Designing an antibody against a Cohnella DUF3906 protein

An arginine on one of the target's strands offers a long, positively charged side chain, at a site that also takes in a helix with acidic and greasy residues. The target is a DUF3906 family protein from Cohnella, and the binder is an antibody Fv. All structures and binding outcomes here come from computation, not measurement.

Target sequence: MFLYKLEVALEDKTVFMIVMGDSDEEVMNEAESHLSKYFVVPPKVREIVLVEKKRANKGAAYVLDRD

Starting design: VH: QVQLQESGPGLVKPSETLSLTCTVSGGSISSRSWTWIRQPPGKGLEWIGYIDDDGDTKYNPSLKSRVTISVDTSKSQFSLKLSSVTAADTAVYYCATEGDDDGYVQGLMGVWGHGTTVTVSS VL: DIQMTQSPSSVSASVGDRVTITCRASQGIYTSLAWYQQKPGKAPKLLIYAAKKLQSGVPSRFSGSGSGTDFTLTISSLQPEDFATYYCQQSFYKVITFGQGTKVEIK

This is the structural model for those sequences.
Amino acid sequence: MFLYKLEVALEDKTVFMIVMGDSDEEVMNEAESHLSKYFVVPPKVREIVLVEKKRANKGAAYVLDRD
Amino acid sequence: QVQLQESGPGLVKPSETLSLTCTVSGGSISSRSWTWIRQPPGKGLEWIGYIDDDGDTKYNPSLKSRVTISVDTSKSQFSLKLSSVTAADTAVYYCATEGDDDGYVQGLMGVWGHGTTVTVSS
Amino acid sequence: DIQMTQSPSSVSASVGDRVTITCRASQGIYTSLAWYQQKPGKAPKLLIYAAKKLQSGVPSRFSGSGSGTDFTLTISSLQPEDFATYYCQQSFYKVITFGQGTKVEIK
């Protein structure tokens, strides 16, 4: 089990997505579904980039720095 | 930094079982996936399989009926057994794992052993 | 099964040249692609992961690009120590596959 950090380029902005999964295939195939649940109108996805992954051990985290 | 060293017989007879050990030093054997790769003389890399940190294995479909990968945490070792070998199994065998600095573990081999040559011959 | 096809099979170039190696996946793999360098008699060395990220300690003359099915490894200014065979590897599926390799020869 891994904790993934994805960078998703949309038409007008970039979002980060944190996803748990067992493989890159599983996580990437689920990514657009997660976007559809979050946004009222399904966004056009330009690119999905795997930024990082690490083992999803207790206490694993990514820090997302926002000003 | 974790270091890896392959060991085992350099010569194996046809139809017997090839058995290799990878000894892990300079780091923990836990919380990593452990991979075996081979390279026949003059040819490219062929992935054999891995064992992950929860004991789950995944094998190359072309080999999976003959392959067993296991780990012995008390000896800081993981092993490869390949049954019913033929001349086509002659290769350099590498063990590998992820490096310490990226956490990107599946399918990535940031640390490799030195390789051990196995010849299958009568 | 996913197949990884590299081109060219070999390239001869001079020190200082820009060298480009391509890798094509038979199915889309997003950016789940790595590049390895192997010198004769030695184990492979990871150069690039996630299509474009440099592994620690890898010189900045190496770069990777691409997503989906078409990927490129570029050496911006070839050095004598870059004589090697280069392999791409997909990590999108749990079953791992390598490309067949590209040999770079220094003239």

Numbering runs sequentially along each chain. Each candidate is compared with the parent, the best design so far.

1. Heavy-chain p.Tyr104Ile comes with light-chain p.Ser32Thr. The tyrosine rests on target Leu50, and the serine hydrogen-bonds to target Asp24. Is predicted binding stronger or weaker? Much weaker. No reliable binding arrangement emerges. Losing the ring or crowding the serine's niche could each be responsible.

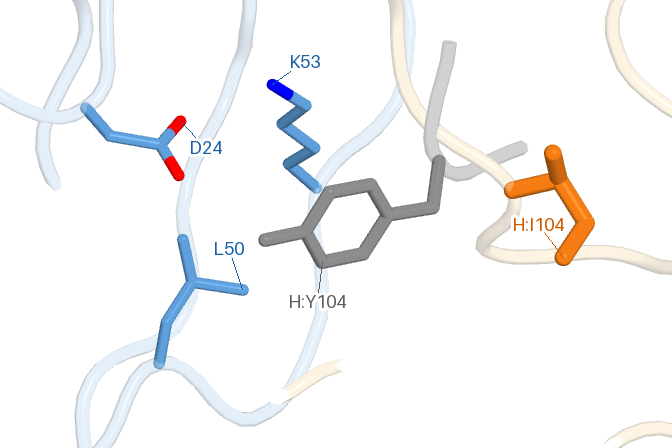
Heavy-chain p.Tyr104Ile is laid onto the parent's pose near target Asp24, Leu50 and Lys53, with the old side chain gray, the new one orange and target residues blue. These views use one predicted model apiece and draw its polar contacts as dashes; a bond that most other predictions lack is treated as absent in the text.

2. Suppose heavy-chain p.Asp53Glu and light-chain p.Ser32Gly are present, replacing an aspartate salt-bridged to target Arg55 and the serine bonded to target Asp24. Is this a poorer binder? Yes, far poorer in the prediction. Its placement becomes uncertain. Glutamate keeps the charge but may overreach, while glycine has no hydroxyl to offer.

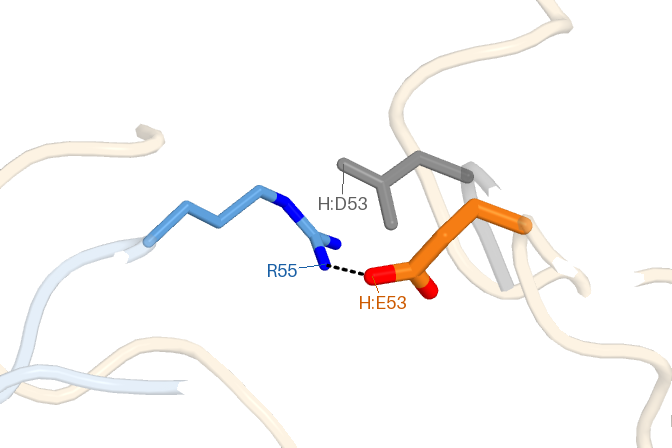
Heavy-chain p.Asp53Glu is shown with target Arg55.

3. Heavy-chain p.Met109Ile alters a residue with no lasting target contact, and light-chain p.Tyr93Arg replaces a ring lying against target Glu25. Keep or toss? Keep; predicted binding improves, and both changes enter the parent. Arg93 still lies against Glu25 and adds a salt bridge, while Ile109 stays clear of the target. The charge pairing is a plausible reason, though this candidate cannot separate the changes.

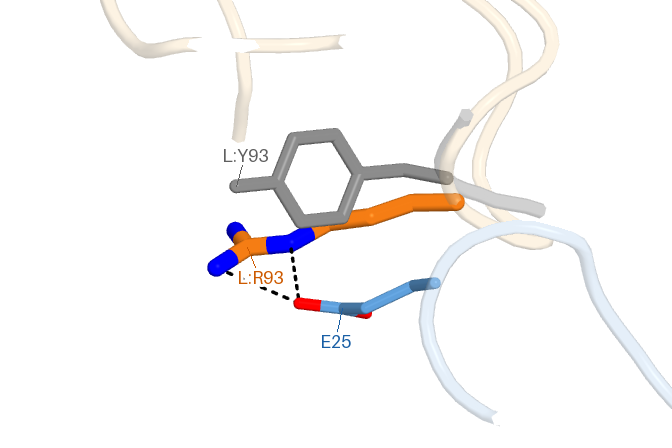
Light-chain p.Tyr93Arg is shown with target Glu25.

4. Light-chain p.Ser91Leu and p.Phe92Leu arrive together. The serine grazes target Asp24; the phenylalanine nestles against target Asp24, Glu25 and Met28, its backbone hydrogen-bonded to that of Glu25. What word describes the predicted effect on binding? Decline, and a steep one. No dependable pose remains. Leucine may be too bulky at 91, or a poor substitute for the flat ring at 92.

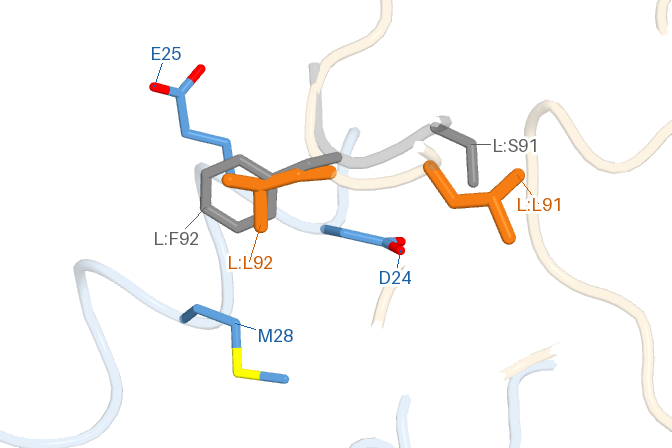
Light-chain p.Phe92Leu and p.Ser91Leu are laid onto the parent's pose near target Asp24, Glu25 and Met28.

5. Light-chain p.Tyr30Ile replaces a ring touching target Met28 and Ile48, and light-chain p.Lys94Tyr replaces a lysine lying along target Asp22 and Ser23. Does the candidate gain or lose predicted affinity? It loses a great deal. Ile30 reaches only Met28, Tyr94 finds no stable contact, and heavy-chain Asp53 loses its salt bridge to target Arg55. Removing a positive charge beside Asp22 may hurt, but neither change is isolated.

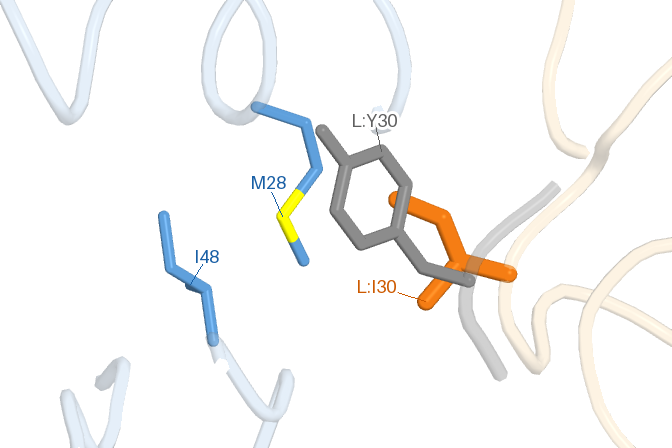
Light-chain p.Tyr30Ile is shown with target Met28 and Ile48.

6. Light-chain p.Tyr30Arg, alone, replaces the same ring against target Met28 and Ile48. Which word fits its predicted binding, stronger or weaker? Weaker, by a wide margin. The antibody has no convincing position on the target. A long, charged side chain probably suits this greasy patch badly.

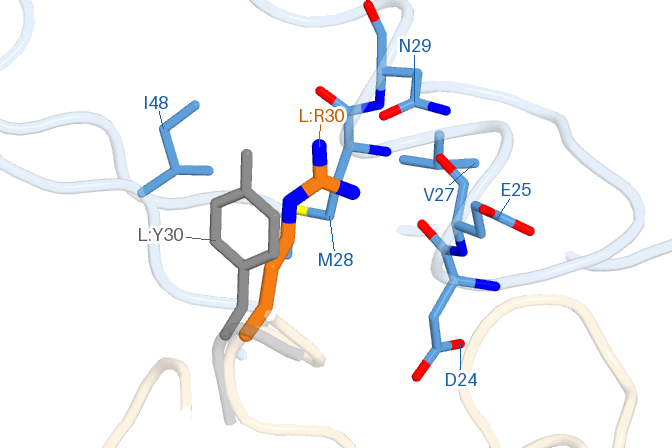
Light-chain p.Tyr30Arg is laid onto the parent's pose near target Asp24, Glu25, Met28 and Ile48.

7. Suppose light-chain p.Ser32Ala removes just the hydroxyl that bonds to target Asp24. Does the antibody become a poorer binder? Yes, it is predicted to be much poorer. The pose is again unresolved. So small a change suggests that the hydrogen bond matters greatly. That fits the glycine candidate too, while threonine's extra methyl may keep its hydroxyl from sitting properly.

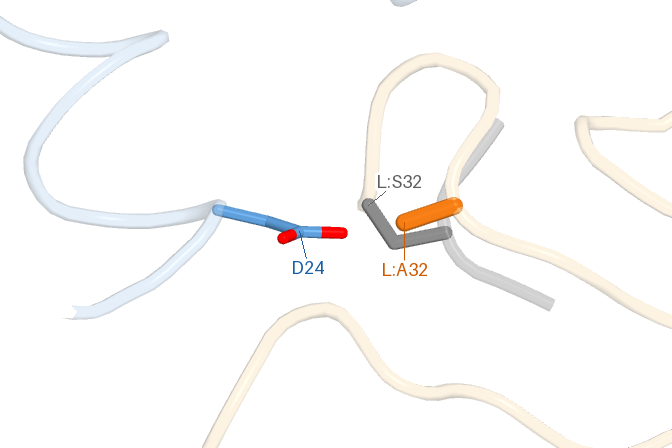
Light-chain p.Ser32Ala is shown with target Asp24.

8. Heavy-chain p.Arg32Lys alters a residue that only brushes target Arg55. Keep or toss? Either; predicted binding is about the same, and the parent stays. Lysine brushes Arg55 too, and light-chain Tyr30 loses touch with target Ile48. Preserving the positive charge at this marginal contact seems sufficient.

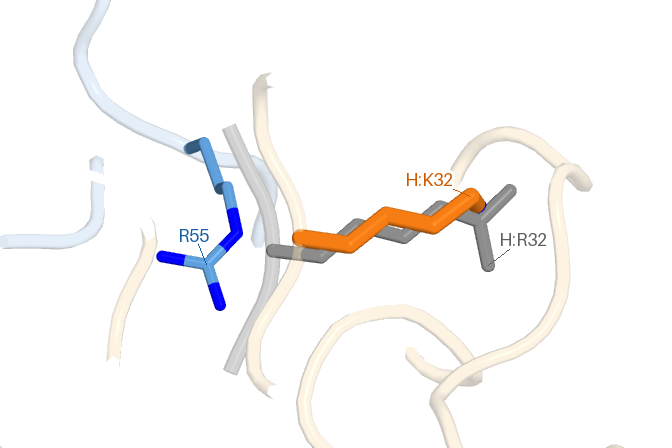
Heavy-chain p.Arg32Lys is shown with target Arg55.

9. Heavy-chain p.Lys58Asn changes a CDR-H2 residue that makes no persistent contact with the target. What is the predicted consequence? Improvement, so the change is carried forward. Asparagine makes no persistent contact either, and the contacts do not explain the gain.

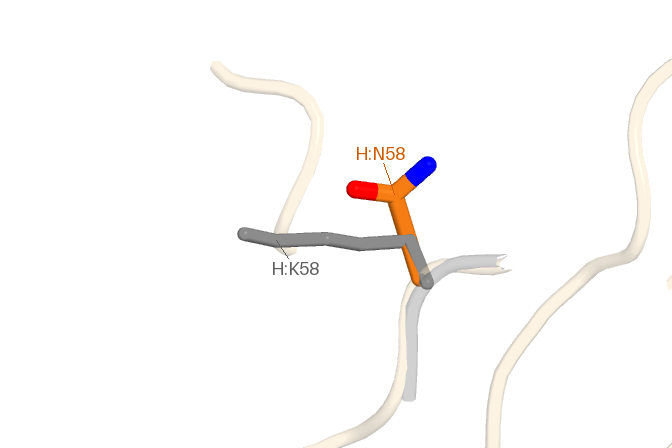
Heavy-chain p.Lys58Asn is shown, with no target residue close enough to draw.

10. Light-chain p.Tyr30Val puts a small branched residue where the ring meets target Met28 and Ile48. Is affinity gained or lost? Neither; predicted affinity is conserved, and the parent is retained. Valine touches only Met28, and heavy-chain Asp53 gains a hydrogen bond to the backbone of target Met1. A nonpolar contact with Met28 appears to be enough. This casts suspicion on light-chain p.Lys94Tyr in candidate 5, although isoleucine may behave differently from valine.

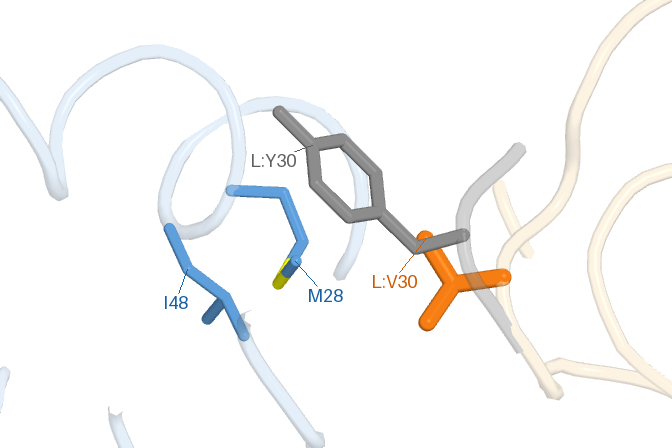
Light-chain p.Tyr30Val is shown with target Met28 and Ile48.

11. Heavy-chain p.Gln106Leu accompanies light-chain p.Arg93Phe. The glutamine leans on target Lys54 and hydrogen-bonds to the backbones of target Lys53 and Arg55; the arginine pairs with target Glu25. Stronger or weaker? Predicted binding is weaker. Leu106 holds no regular contact, and Phe93 touches Glu25 without a salt bridge. Both changes give up polar interactions, so either could contribute.

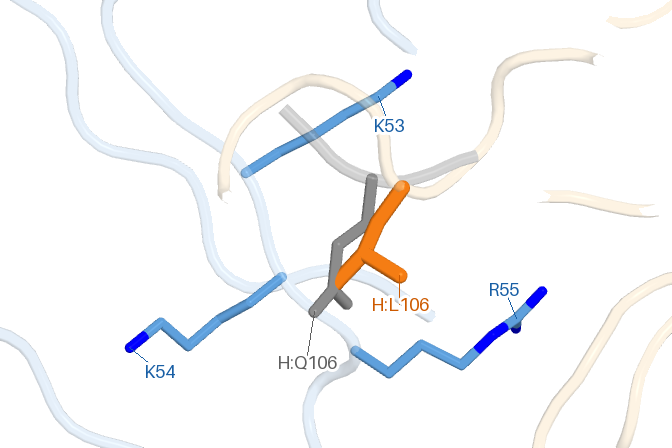
Heavy-chain p.Gln106Leu is shown with target Lys53, Lys54 and Arg55.

12. Suppose light-chain p.Ser91Gly removes the side chain that grazes target Asp24. Is the binder poorer? No, it is predicted to be about as good, and the parent stands. Glycine remains at the fringe of Asp24. Unlike light-chain Ser32, this serine appears not to need its hydroxyl.

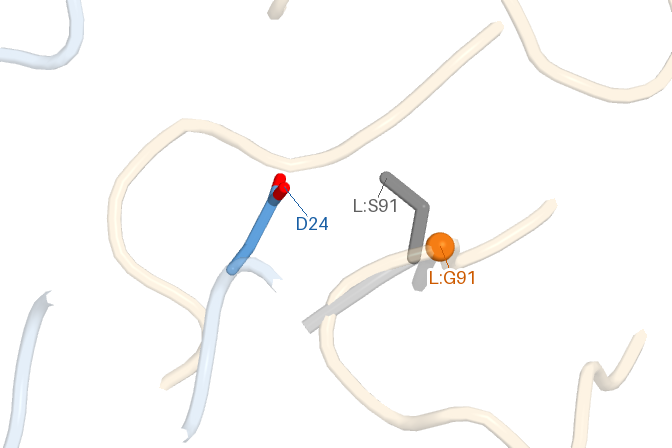
Light-chain p.Ser91Gly is shown with target Asp24.

13. Heavy-chain p.Glu98Asp shortens a CDR-H3 acid that forms a salt bridge with target Arg55. Keep or toss? Either, since predicted binding hardly moves; the parent keeps glutamate. The bridge survives. Heavy-chain Tyr104 picks up contacts with target Leu50 and Lys53 and a hydrogen bond to target Asp24, while heavy-chain Val105 leaves target Lys53. Charge seems to matter more than length here.

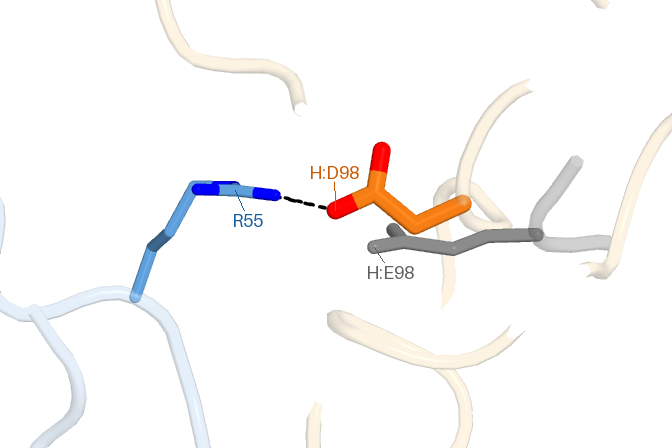
Heavy-chain p.Glu98Asp is shown with target Arg55.

14. Light-chain p.Phe92His substitutes a polar ring for the one against target Asp24, Glu25 and Met28. What verdict sums up the predicted effect? Decline, a large one. Histidine hydrogen-bonds to target Asp24, Glu25 and, through a backbone bond, Lys53, but leaves Met28. The pose shifts, CDR-H3 contacts rearrange, and heavy-chain Glu98 loses its bridge to target Arg55. New hydrogen bonds apparently cannot replace the nonpolar ring's fit.

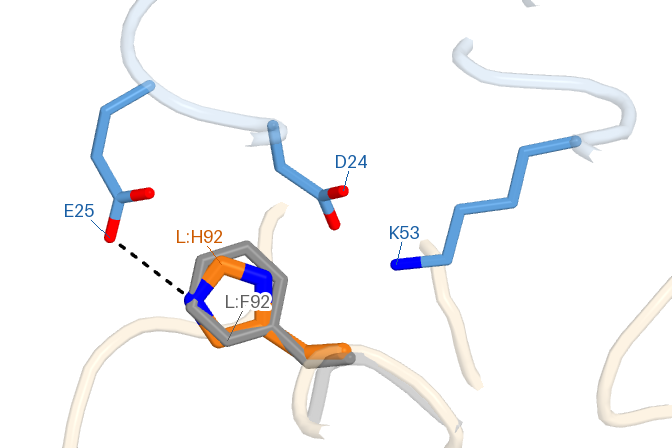
Light-chain p.Phe92His is shown with target Asp24, Glu25 and Lys53, the parent laid onto the candidate's pose.

15. Light-chain p.Phe92Val places a smaller hydrophobic residue at that same contact with target Asp24, Glu25 and Met28. Does it gain or lose affinity? It loses heavily in the prediction. No trustworthy pose is found. Together with the leucine and histidine candidates, this suggests that the spot needs a side chain both broad and nonpolar.

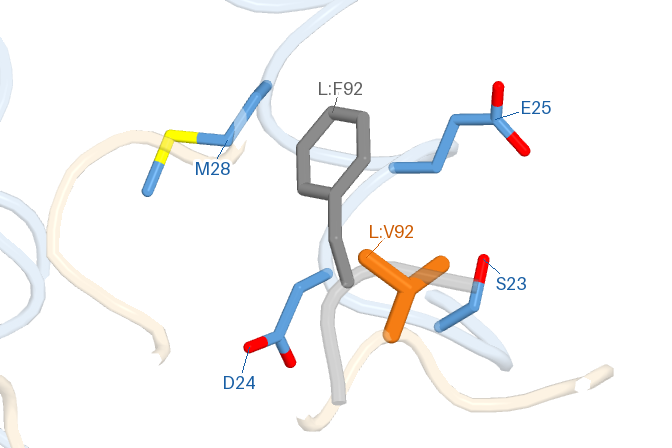
Light-chain p.Phe92Val is laid onto the parent's pose near target Ser23, Asp24, Glu25 and Met28.

16. Light-chain p.Arg93Met swaps the arginine salt-bridged to target Glu25 for a long, neutral side chain. Is predicted binding stronger or weaker? Weaker. Methionine makes only glancing contact with Glu25. This single change supports a role for the positive charge, consistent with the tyrosine and phenylalanine comparisons.

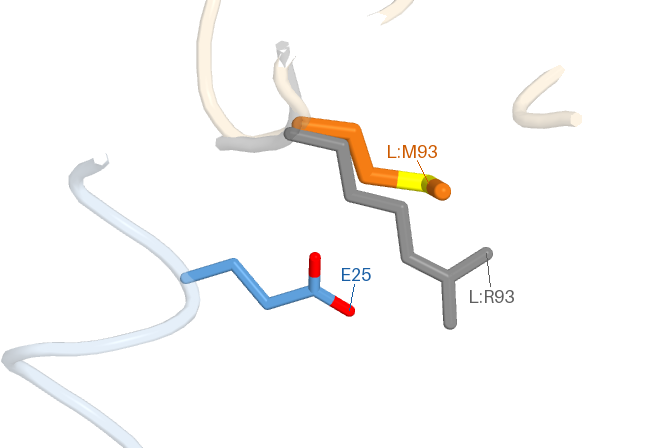
Light-chain p.Arg93Met is shown with target Glu25.

17. Suppose heavy-chain p.Arg32Glu reverses the charge of the residue brushing target Arg55. Does that make a poorer binder? Yes, predicted binding worsens. Glutamate still only brushes Arg55, and heavy-chain Asp52 loses its salt bridge to that residue. Since lysine is tolerated, a positive charge here may help organize the antibody's nearby acids.

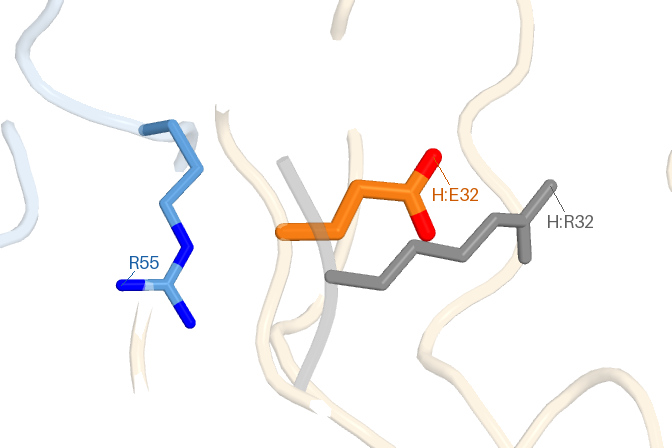
Heavy-chain p.Arg32Glu is shown with target Arg55.

18. Light-chain p.Ser91Asp introduces an acid where serine grazes target Asp24. Keep or toss? Keep; predicted binding improves, and this becomes the parent. Asp91 sits near the like-charged Asp24, and heavy-chain Asp52 now lies near target Asp22, both ordinarily repulsive. Heavy-chain Asp53 gains a hydrogen bond to the backbone of target Met1, but that also appears in candidate 10 without benefit. The contacts leave this gain unexplained.

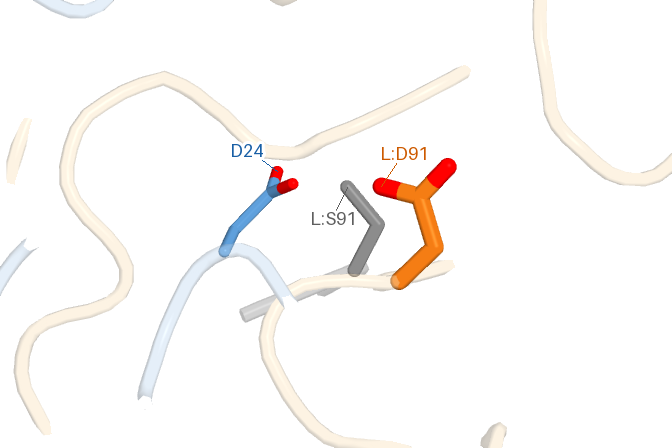
Light-chain p.Ser91Asp is shown with target Asp24.

Candidate 18 is the best overall, combining heavy-chain p.Lys58Asn and p.Met109Ile with light-chain p.Ser91Asp and p.Tyr93Arg. It is predicted to bind far better than the starting design, with a confidently modelled interface.

Final design: VH: QVQLQESGPGLVKPSETLSLTCTVSGGSISSRSWTWIRQPPGKGLEWIGYIDDDGDTNYNPSLKSRVTISVDTSKSQFSLKLSSVTAADTAVYYCATEGDDDGYVQGLIGVWGHGTTVTVSS VL: DIQMTQSPSSVSASVGDRVTITCRASQGIYTSLAWYQQKPGKAPKLLIYAAKKLQSGVPSRFSGSGSGTDFTLTISSLQPEDFATYYCQQDFRKVITFGQGTKVEIK

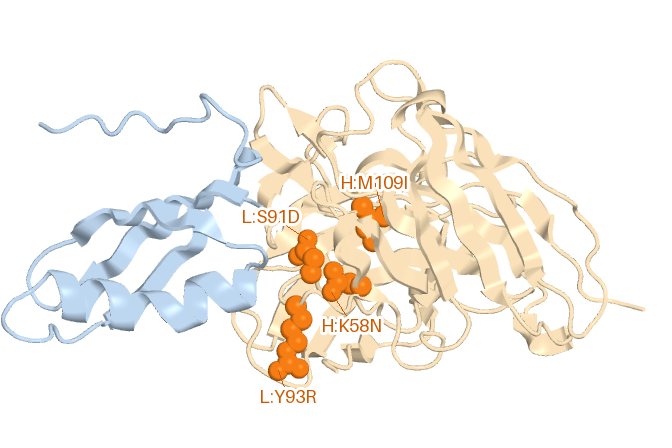
The whole final complex shows the target in pale blue and the binder in pale orange, with side chains that differ from the start as orange spheres.

On the target's helix, the predictions favor a light chain with serine at 32 to hydrogen-bond to Asp24, phenylalanine at 92 to cover Asp24, Glu25 and Met28, and arginine at 93 to pair with Glu25. Light-chain position 30 accepts tyrosine or valine against target Met28. Light-chain Lys94, beside target Asp22 and Ser23, looks worth keeping, and aspartate is favored at light-chain 91 for unclear reasons.

Around target Arg55, the favored design places acids at heavy-chain 52, 53 and 98, the last accepting either length, with a positive residue at heavy-chain 32. Heavy-chain Tyr104 and Val105 lie along the target's Glu52 to Lys54 strand, and heavy-chain Asn58 helps without steady contact.

The predictions argue against removing the hydroxyl at light-chain 32, shrinking or polarizing the ring at light-chain 92, neutralizing light-chain 93, and placing arginine at light-chain 30 or glutamate at heavy-chain 32.